# Reading a minibinder's interface with a nitrite reductase subunit

Let's begin with the surface our binder covers. It belongs to the small subunit of assimilatory nitrite reductase [NAD(P)H], where short strands display an isoleucine and a phenylalanine, bordered by proline-bearing loops and acidic side chains.

The target: MIQTKEKIKVMRAEDLPIQIGKEVQMKGMSIVLFRLSNGDIRAVENRCPHKNGPLAEGIVSGEFVFCPLHDWKISLLTGEVQKPDDGCIQTYEVEVIDDDIYIYM

Our starting minibinder, 91 residues long: GIEIREVKLDGVRILLRPLEPDEALEGRPRLPAARNSILYYEVRNATDEDAERIRRKVKEEYRKRGRNNFNLAPERVDEDRVFIQVKELPQ

Co-folded model of the target and the binder:
């Protein structure tokens, strides 16, 4: 089966405050968007690989989110869990067009 | 009540200084009120590696006290200071 990515409008960029996760539901997936302190917008799976912690509720510092359940440190740039823990989460391509945020999935 | 005074790291006692709200926000982007932050700890002269270890020890102390709804993250403020943010989660 060939799957094609869909470009999905999720919200306006002005509605995404720095370091506050905003959850969206797309194609049955919980996805969270973050605006980092440097202005970058990242979109990742809203589930920590450990115990499915809701990353939208986690603290963001630098490029990382800290899962609210067990404080697993996860890169929002790569989706990789940082040592001493292990795992990864799905990341999604983000595009901003005329102040609208789109993700590809 | 919820303040942790110290943690032990490799046999060394590390003192935790709880910060007043205005001191914690001085010169930093304001955190949104909806994040349920309850306090910050200042840790001086800690490497980023040690700050991560201290964060985990503080979380462990909260768990021992039956508080499993706190999210913690370190943030380096400058060469000499790391703040450990404590956020209370809805139960």
């Amino acid at each position: 089966m060939i799957q094609t990515k869909e470009k999905i409008k999720v919200m306006r960029a002005e509605d995404l405050p720095i370091q506050i996760g905003k959850e969206v539901q797309m194609k049955g997936m919980s996805i969270v968007l973050f605006r980092l302190s440097n202005g970058d917008i990242r979109a990742v799976e809203n589930r920590c690989p450990h115990k499915n912690g809701p990353l939208a509720e986690g603290i963001v510092s630098g490029e990382f989110v800290f899962c609210p359940l067990h404080d697993w440190k996860i890169s929002l740039l790569t989706g990789e869990v940082q040592k001493p823990d292990d795992g990864c989460i799905q990341t999604y391509e983000v595009e901003v067009i005329d102040d609208d945020i789109y993700i590809y999935m | 009540g919820i303040e942790i005074r110290e943690v032990k790291l490799d046999g060394v006692r590390i003192l935790l200084r709880p910060l007043e709200p205005d001191e914690a926000l001085e010169g930093r982007p304001r955190l949104p009120a909806a994040r349920n932050s309850i306090l910050y700890y200042e840790v001086r002269n800690a490497t980023d590696e040690d700050a991560e270890r201290i964060r985990r020890k503080v979380k462990e102390e909260y768990r021992k006290r039956g508080r499993n709804n706190f999210n913690l993250a370190p943030e380096r403020v400058d060469e000499d200071r790391v703040f450990i943010q404590v956020k209370e989660l809805p139960q």

All structures and outcomes here are computed predictions, untested by experiment. Each design mutates the best one so far, which I call the incumbent.

## 1. N71V/K87Y

Bottom line on N71V/K87Y: poorer predicted binding. In the incumbent, binder Asn71 hydrogen-bonds to target Asp71 and the backbone of target Ile59, Phe66 and Cys67, while binder Lys87 bonds to the backbone of target Glu57. The mutant cannot be placed reliably, and this pair alone cannot tell us which mutation is responsible.

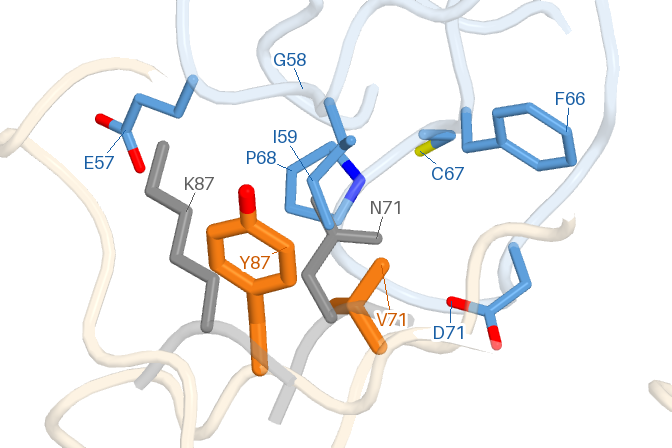
N71V/K87Y near target Glu57, Ile59 and Asp71, with old side chains gray, new ones orange and target residues blue. Only one of the repeated predictions is pictured each time, with dashes for its possible hydrogen bonds; some don't hold up in repeat predictions, and the text doesn't count them.

## 2. N71V

Due to N71V alone, the modelled interaction is undermined. Again no dependable pose emerges. Valine cannot make the amide's hydrogen bonds, so I infer that this stretch of target backbone needs a polar partner. We keep the starting design.

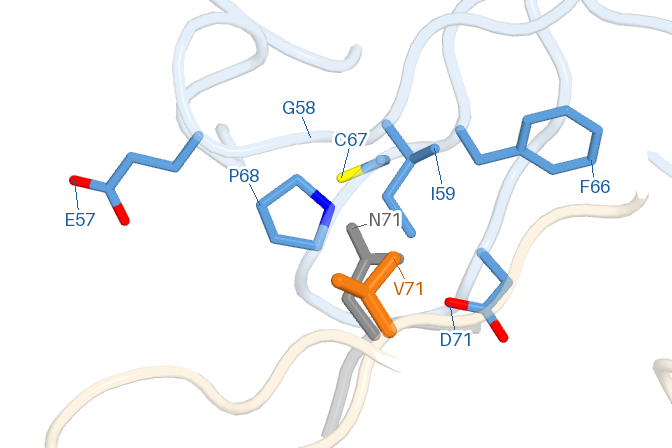
N71V among target Ile59, Phe66, Cys67 and Asp71.

## 3. L31Y

Here's my read on L31Y: probably no real difference in predicted affinity. Leu31, in a binder loop, only grazes target Gln19, whereas tyrosine rests against both Ile18 and Gln19 of the target. The added contact brings no evident benefit, so leucine stays.

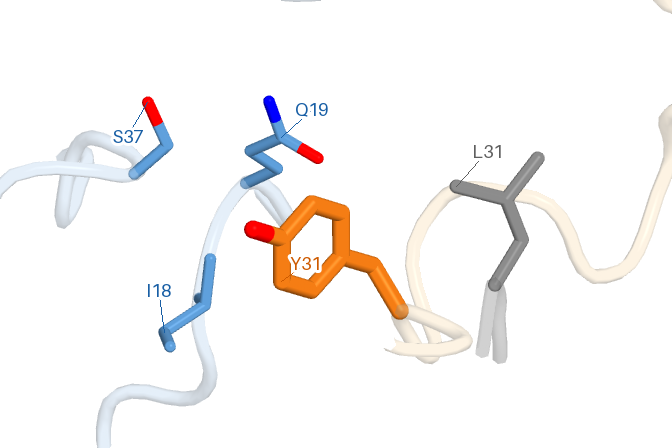
L31Y beside target Ile18, Gln19 and Ser37.

## 4. R56W

Versus the incumbent, R56W is predicted to bind better. On the binder's third helix, arginine lies against target Pro84; tryptophan lies against target Asp71 instead. Binder Glu52 gains packing with target Lys73, while binder Arg55 loses its salt bridge to Asp71. Either the new packing or the removal of arginine could explain the gain. This becomes the incumbent.

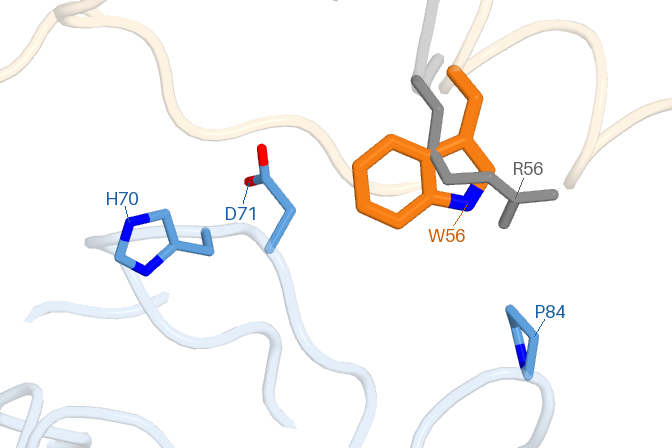
R56W near target His70, Asp71 and Pro84.

## 5. L72V

If we make L72V, binding is expected to be comparable. Leu72, on the binder's fourth strand, hydrogen-bonds through its backbone to target Asp71. Valine only brushes that residue and target Ile59 and Phe66, and binder Glu52 loses its new packing. These losses appear cheap, but the incumbent stands.

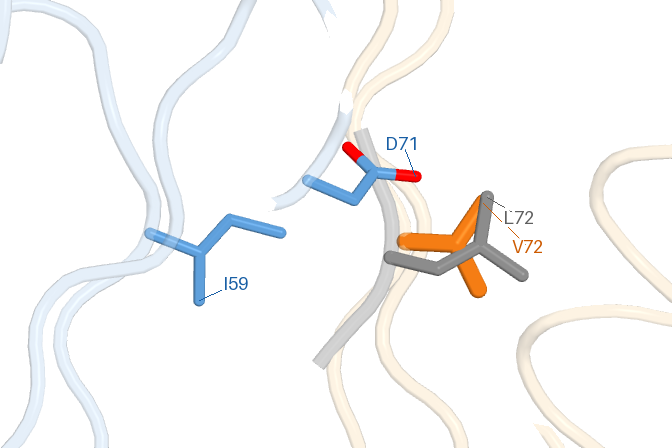
L72V beside target Ile59 and Asp71.

## 6. W56S/F70V/L72V

Here we examine W56S/F70V/L72V, and predicted binding is enhanced. Binder Ser56 makes no lasting target contact, position 70 stays on the fringe, and Val72 retains the backbone bond to target Asp71.

Elsewhere, binder Arg55 leaves target Phe66 and regains its salt bridge to Asp71, binder Glu75 bonds to target Ser61, and binder Glu52 lets go of target Lys73. Smaller side chains may let their neighbors settle, though no single mutation can take the credit. All three carry forward.

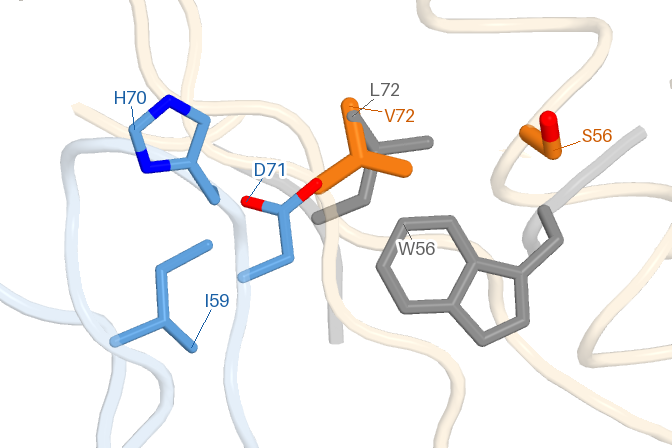
L72V and W56S near target Ile59, His70 and Asp71.

## 7. L31P

Bottom line on L31P: improved binding in the prediction. Like leucine, proline only skims target Ile18 and Gln19, but its binder neighbor Pro32 now also meets target Pro17. Proline restricts the backbone, so it may hold this loop in a useful shape. We keep it.

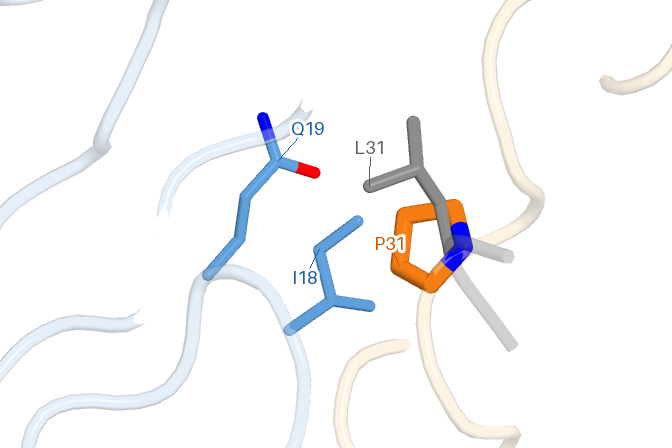
L31P beside target Ile18 and Gln19.

## 8. P32Y/E75L/Q85H

Due to P32Y/E75L/Q85H, the computed interaction is severely undermined. In the incumbent, binder Pro32 nestles against target Pro17, Ile18 and Ile20. Binder Glu75 and Gln85 both hydrogen-bond to target Ser61, and Gln85 also touches target Ile59. Without a trustworthy mutant pose, I can only suspect disrupted loop packing, lost hydrogen bonds, or both. We discard the set.

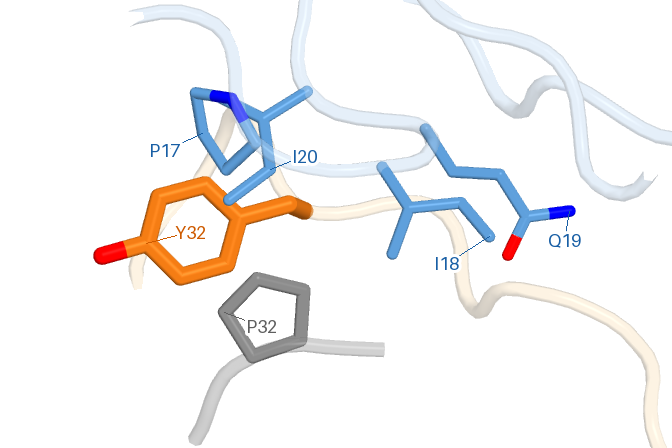
P32Y laid onto the incumbent's pose, near target Pro17, Ile18 and Ile20.

## 9. P31L/R35N/K59I

My read on P31L/R35N/K59I: probably a large loss in predicted affinity. We undo the helpful proline, remove binder Arg35 from target Gln19 and Ile20, and give up binder Lys59's salt bridge to target Asp71. Isoleucine cannot replace that charge, but the mutant's placement is uncertain and we have three suspects. The incumbent stays.

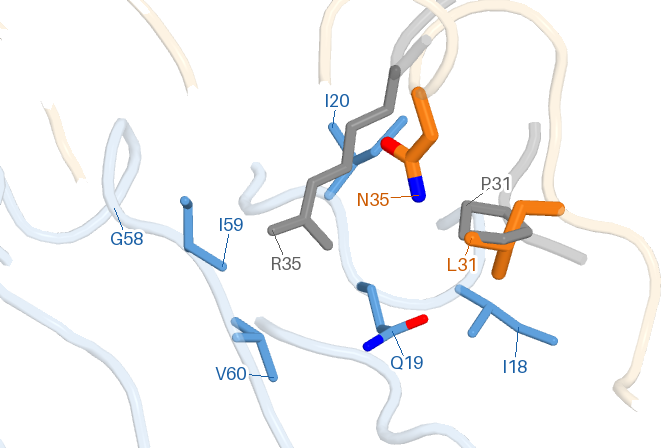
R35N and P31L near target Ile18, Gln19, Ile20 and Val60.

## 10. A34L/Q85I

Against the incumbent, A34L/Q85I is predicted to bind far worse. Ala34, on the binder's second helix, hardly reaches target Ile20, while isoleucine cannot reproduce binder Gln85's hydrogen bond to target Ser61. No reliable complex emerges, and we keep neither mutation. Both designs that replace Gln85 fare badly, which is suggestive, though neither isolates it.

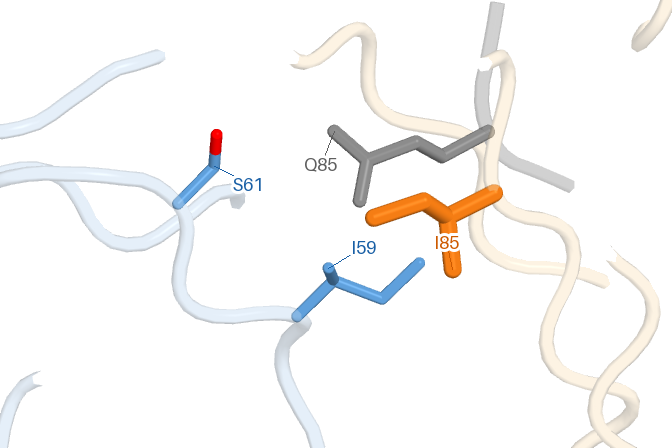
Q85I beside target Ile59 and Ser61.

## 11. V70S/L89R

If we make V70S/L89R, binding is expected to be far better. In the binder's terminal loop, Arg89 preserves leucine's packing against target Pro68 and adds a salt bridge to target Glu57. Arginine suits such a spot, with a hydrocarbon stem and a charged tip.

Binder Ser70 remains peripheral, and binder Asn71 regains a backbone partner in target Phe66. The salt bridge is my likeliest explanation, although the mutations arrive together. Both enter the incumbent.

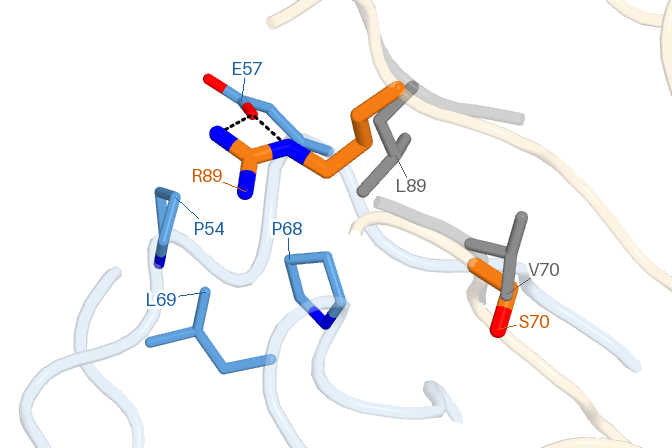
V70S/L89R near target Pro54, Glu57, Pro68 and Leu69.

## 12. R35N

Here we examine R35N, and modelled binding is essentially unaffected. Binder Arg35 leans on target Gln19 and bonds to the backbone of target Val60; asparagine meets target Ile20 instead. Arginine stays. This tolerance shifts suspicion in design 9 toward K59I and P31L, though the background has since changed.

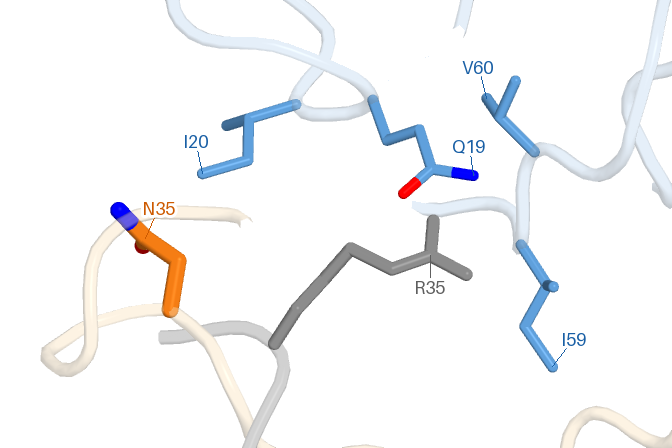
R35N near target Gln19, Ile20 and Val60.

## 13. K87Y/R89E

Bottom line on K87Y/R89E: much poorer predicted binding. Both original binder residues engage target Glu57, Lys87 at its backbone and Arg89 at its carboxylate. The mutant has no credible pose, but glutamate would plausibly repel that acid, and tyrosine may fit poorly against target Ile59. We retain both positive charges.

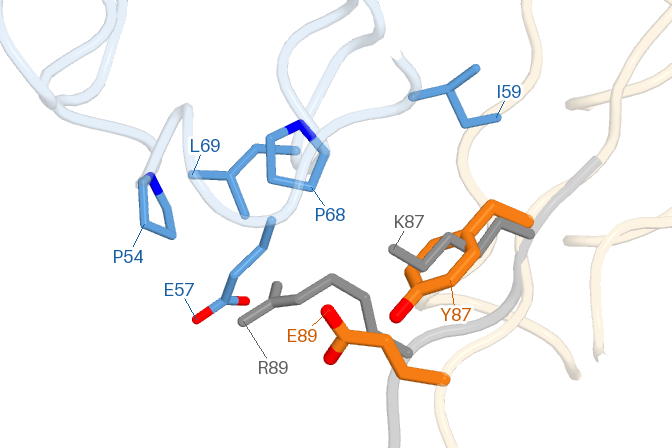
K87Y/R89E laid onto the incumbent's pose, near target Glu57, Ile59 and Pro68.

## 14. A73S

Due to A73S, the predicted interaction is sharply weakened. Ala73, on the binder's fourth strand, sets its methyl group against target Ile59 and Phe66. Add one hydroxyl, and the binder can no longer be placed with confidence. Presumably this greasy patch cannot repay the cost of stripping water from a polar group. Alanine stays.

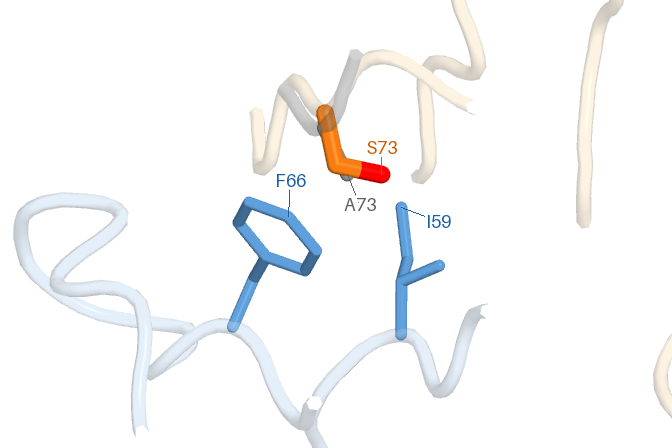
A73S beside target Ile59 and Phe66.

## 15. P74Y

My read on P74Y: probably little change in computed affinity. Tyrosine keeps binder Pro74's contact with target Phe66, bonds through its backbone to target Ser61, and both touches and hydrogen-bonds to target Lys73. Binder Arg55 also reaches Phe66. The contacts don't explain the flat result, and we keep proline.

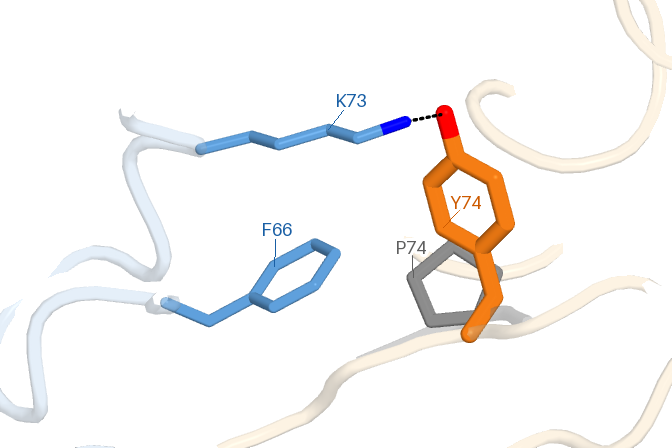
P74Y beside target Phe66 and Lys73.

## 16. R35V/A73Y

Versus the incumbent, R35V/A73Y is predicted to bind far worse. Valine cannot supply binder Arg35's hydrogen bond to target Val60, and tyrosine puts a large ring where binder Ala73 meets target Ile59 and Phe66. No convincing pose results. Since position 35 tolerates asparagine, I suspect crowding at 73. Neither mutation is kept.

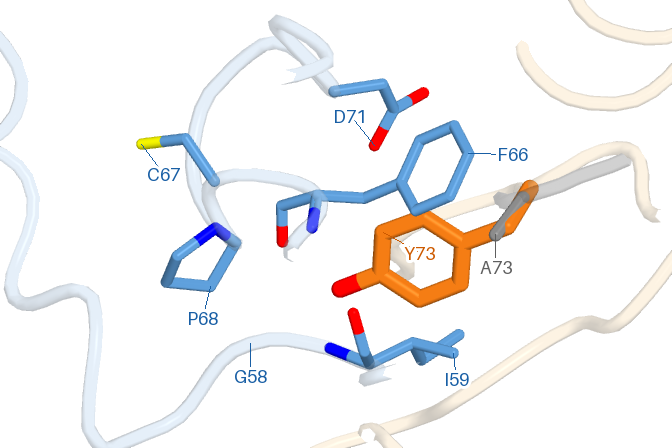
A73Y laid onto the incumbent's pose, near target Ile59, Phe66 and Cys67.

## What this target wants

The best of the series is design 11, which differs from the start by L31P/R56S/F70S/L72V/L89R and is predicted to bind far better, with a confidently modelled interface.

Its sequence: GIEIREVKLDGVRILLRPLEPDEALEGRPRPPAARNSILYYEVRNATDEDAERIRSKVKEEYRKRGRNNSNVAPERVDEDRVFIQVKERPQ

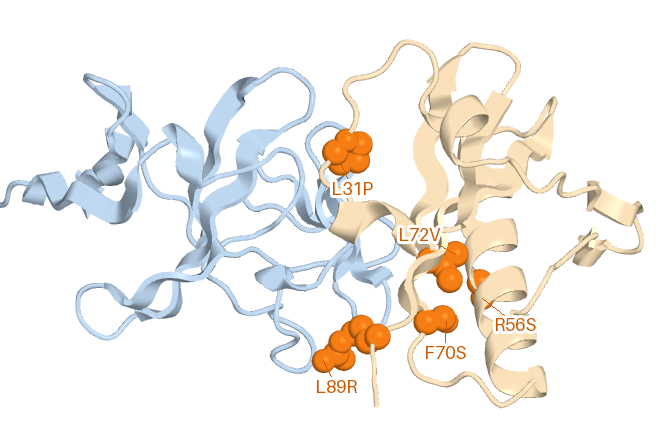
The whole final complex, with the target pale blue, the binder pale orange and side chains that differ from the start as orange spheres.

At the center, the predictions favor a binder strand offering Asn71 to the target's backbone and a small, nonpolar Ala73 to target Ile59 and Phe66. Single mutations support both choices, as they do proline at binder position 31.

Around that center, they favor positive charge: binder Arg55 and Lys59 facing target Asp71, and binder Lys87 and Arg89 facing target Glu57. Binder Glu75 and Gln85 supply hydrogen bonds to target Ser61, and binder Pro32 covers target Pro17 and Ile20. These preferences rest on contacts and combined mutations, so hold them more loosely.

The predictions argue against losing the amide at binder position 71, adding polarity or probably bulk at 73, and facing target Glu57 with an acid. And don't judge a mutation by added contacts alone: tyrosine at binder position 31 or 74 touches more of the target with no predicted gain.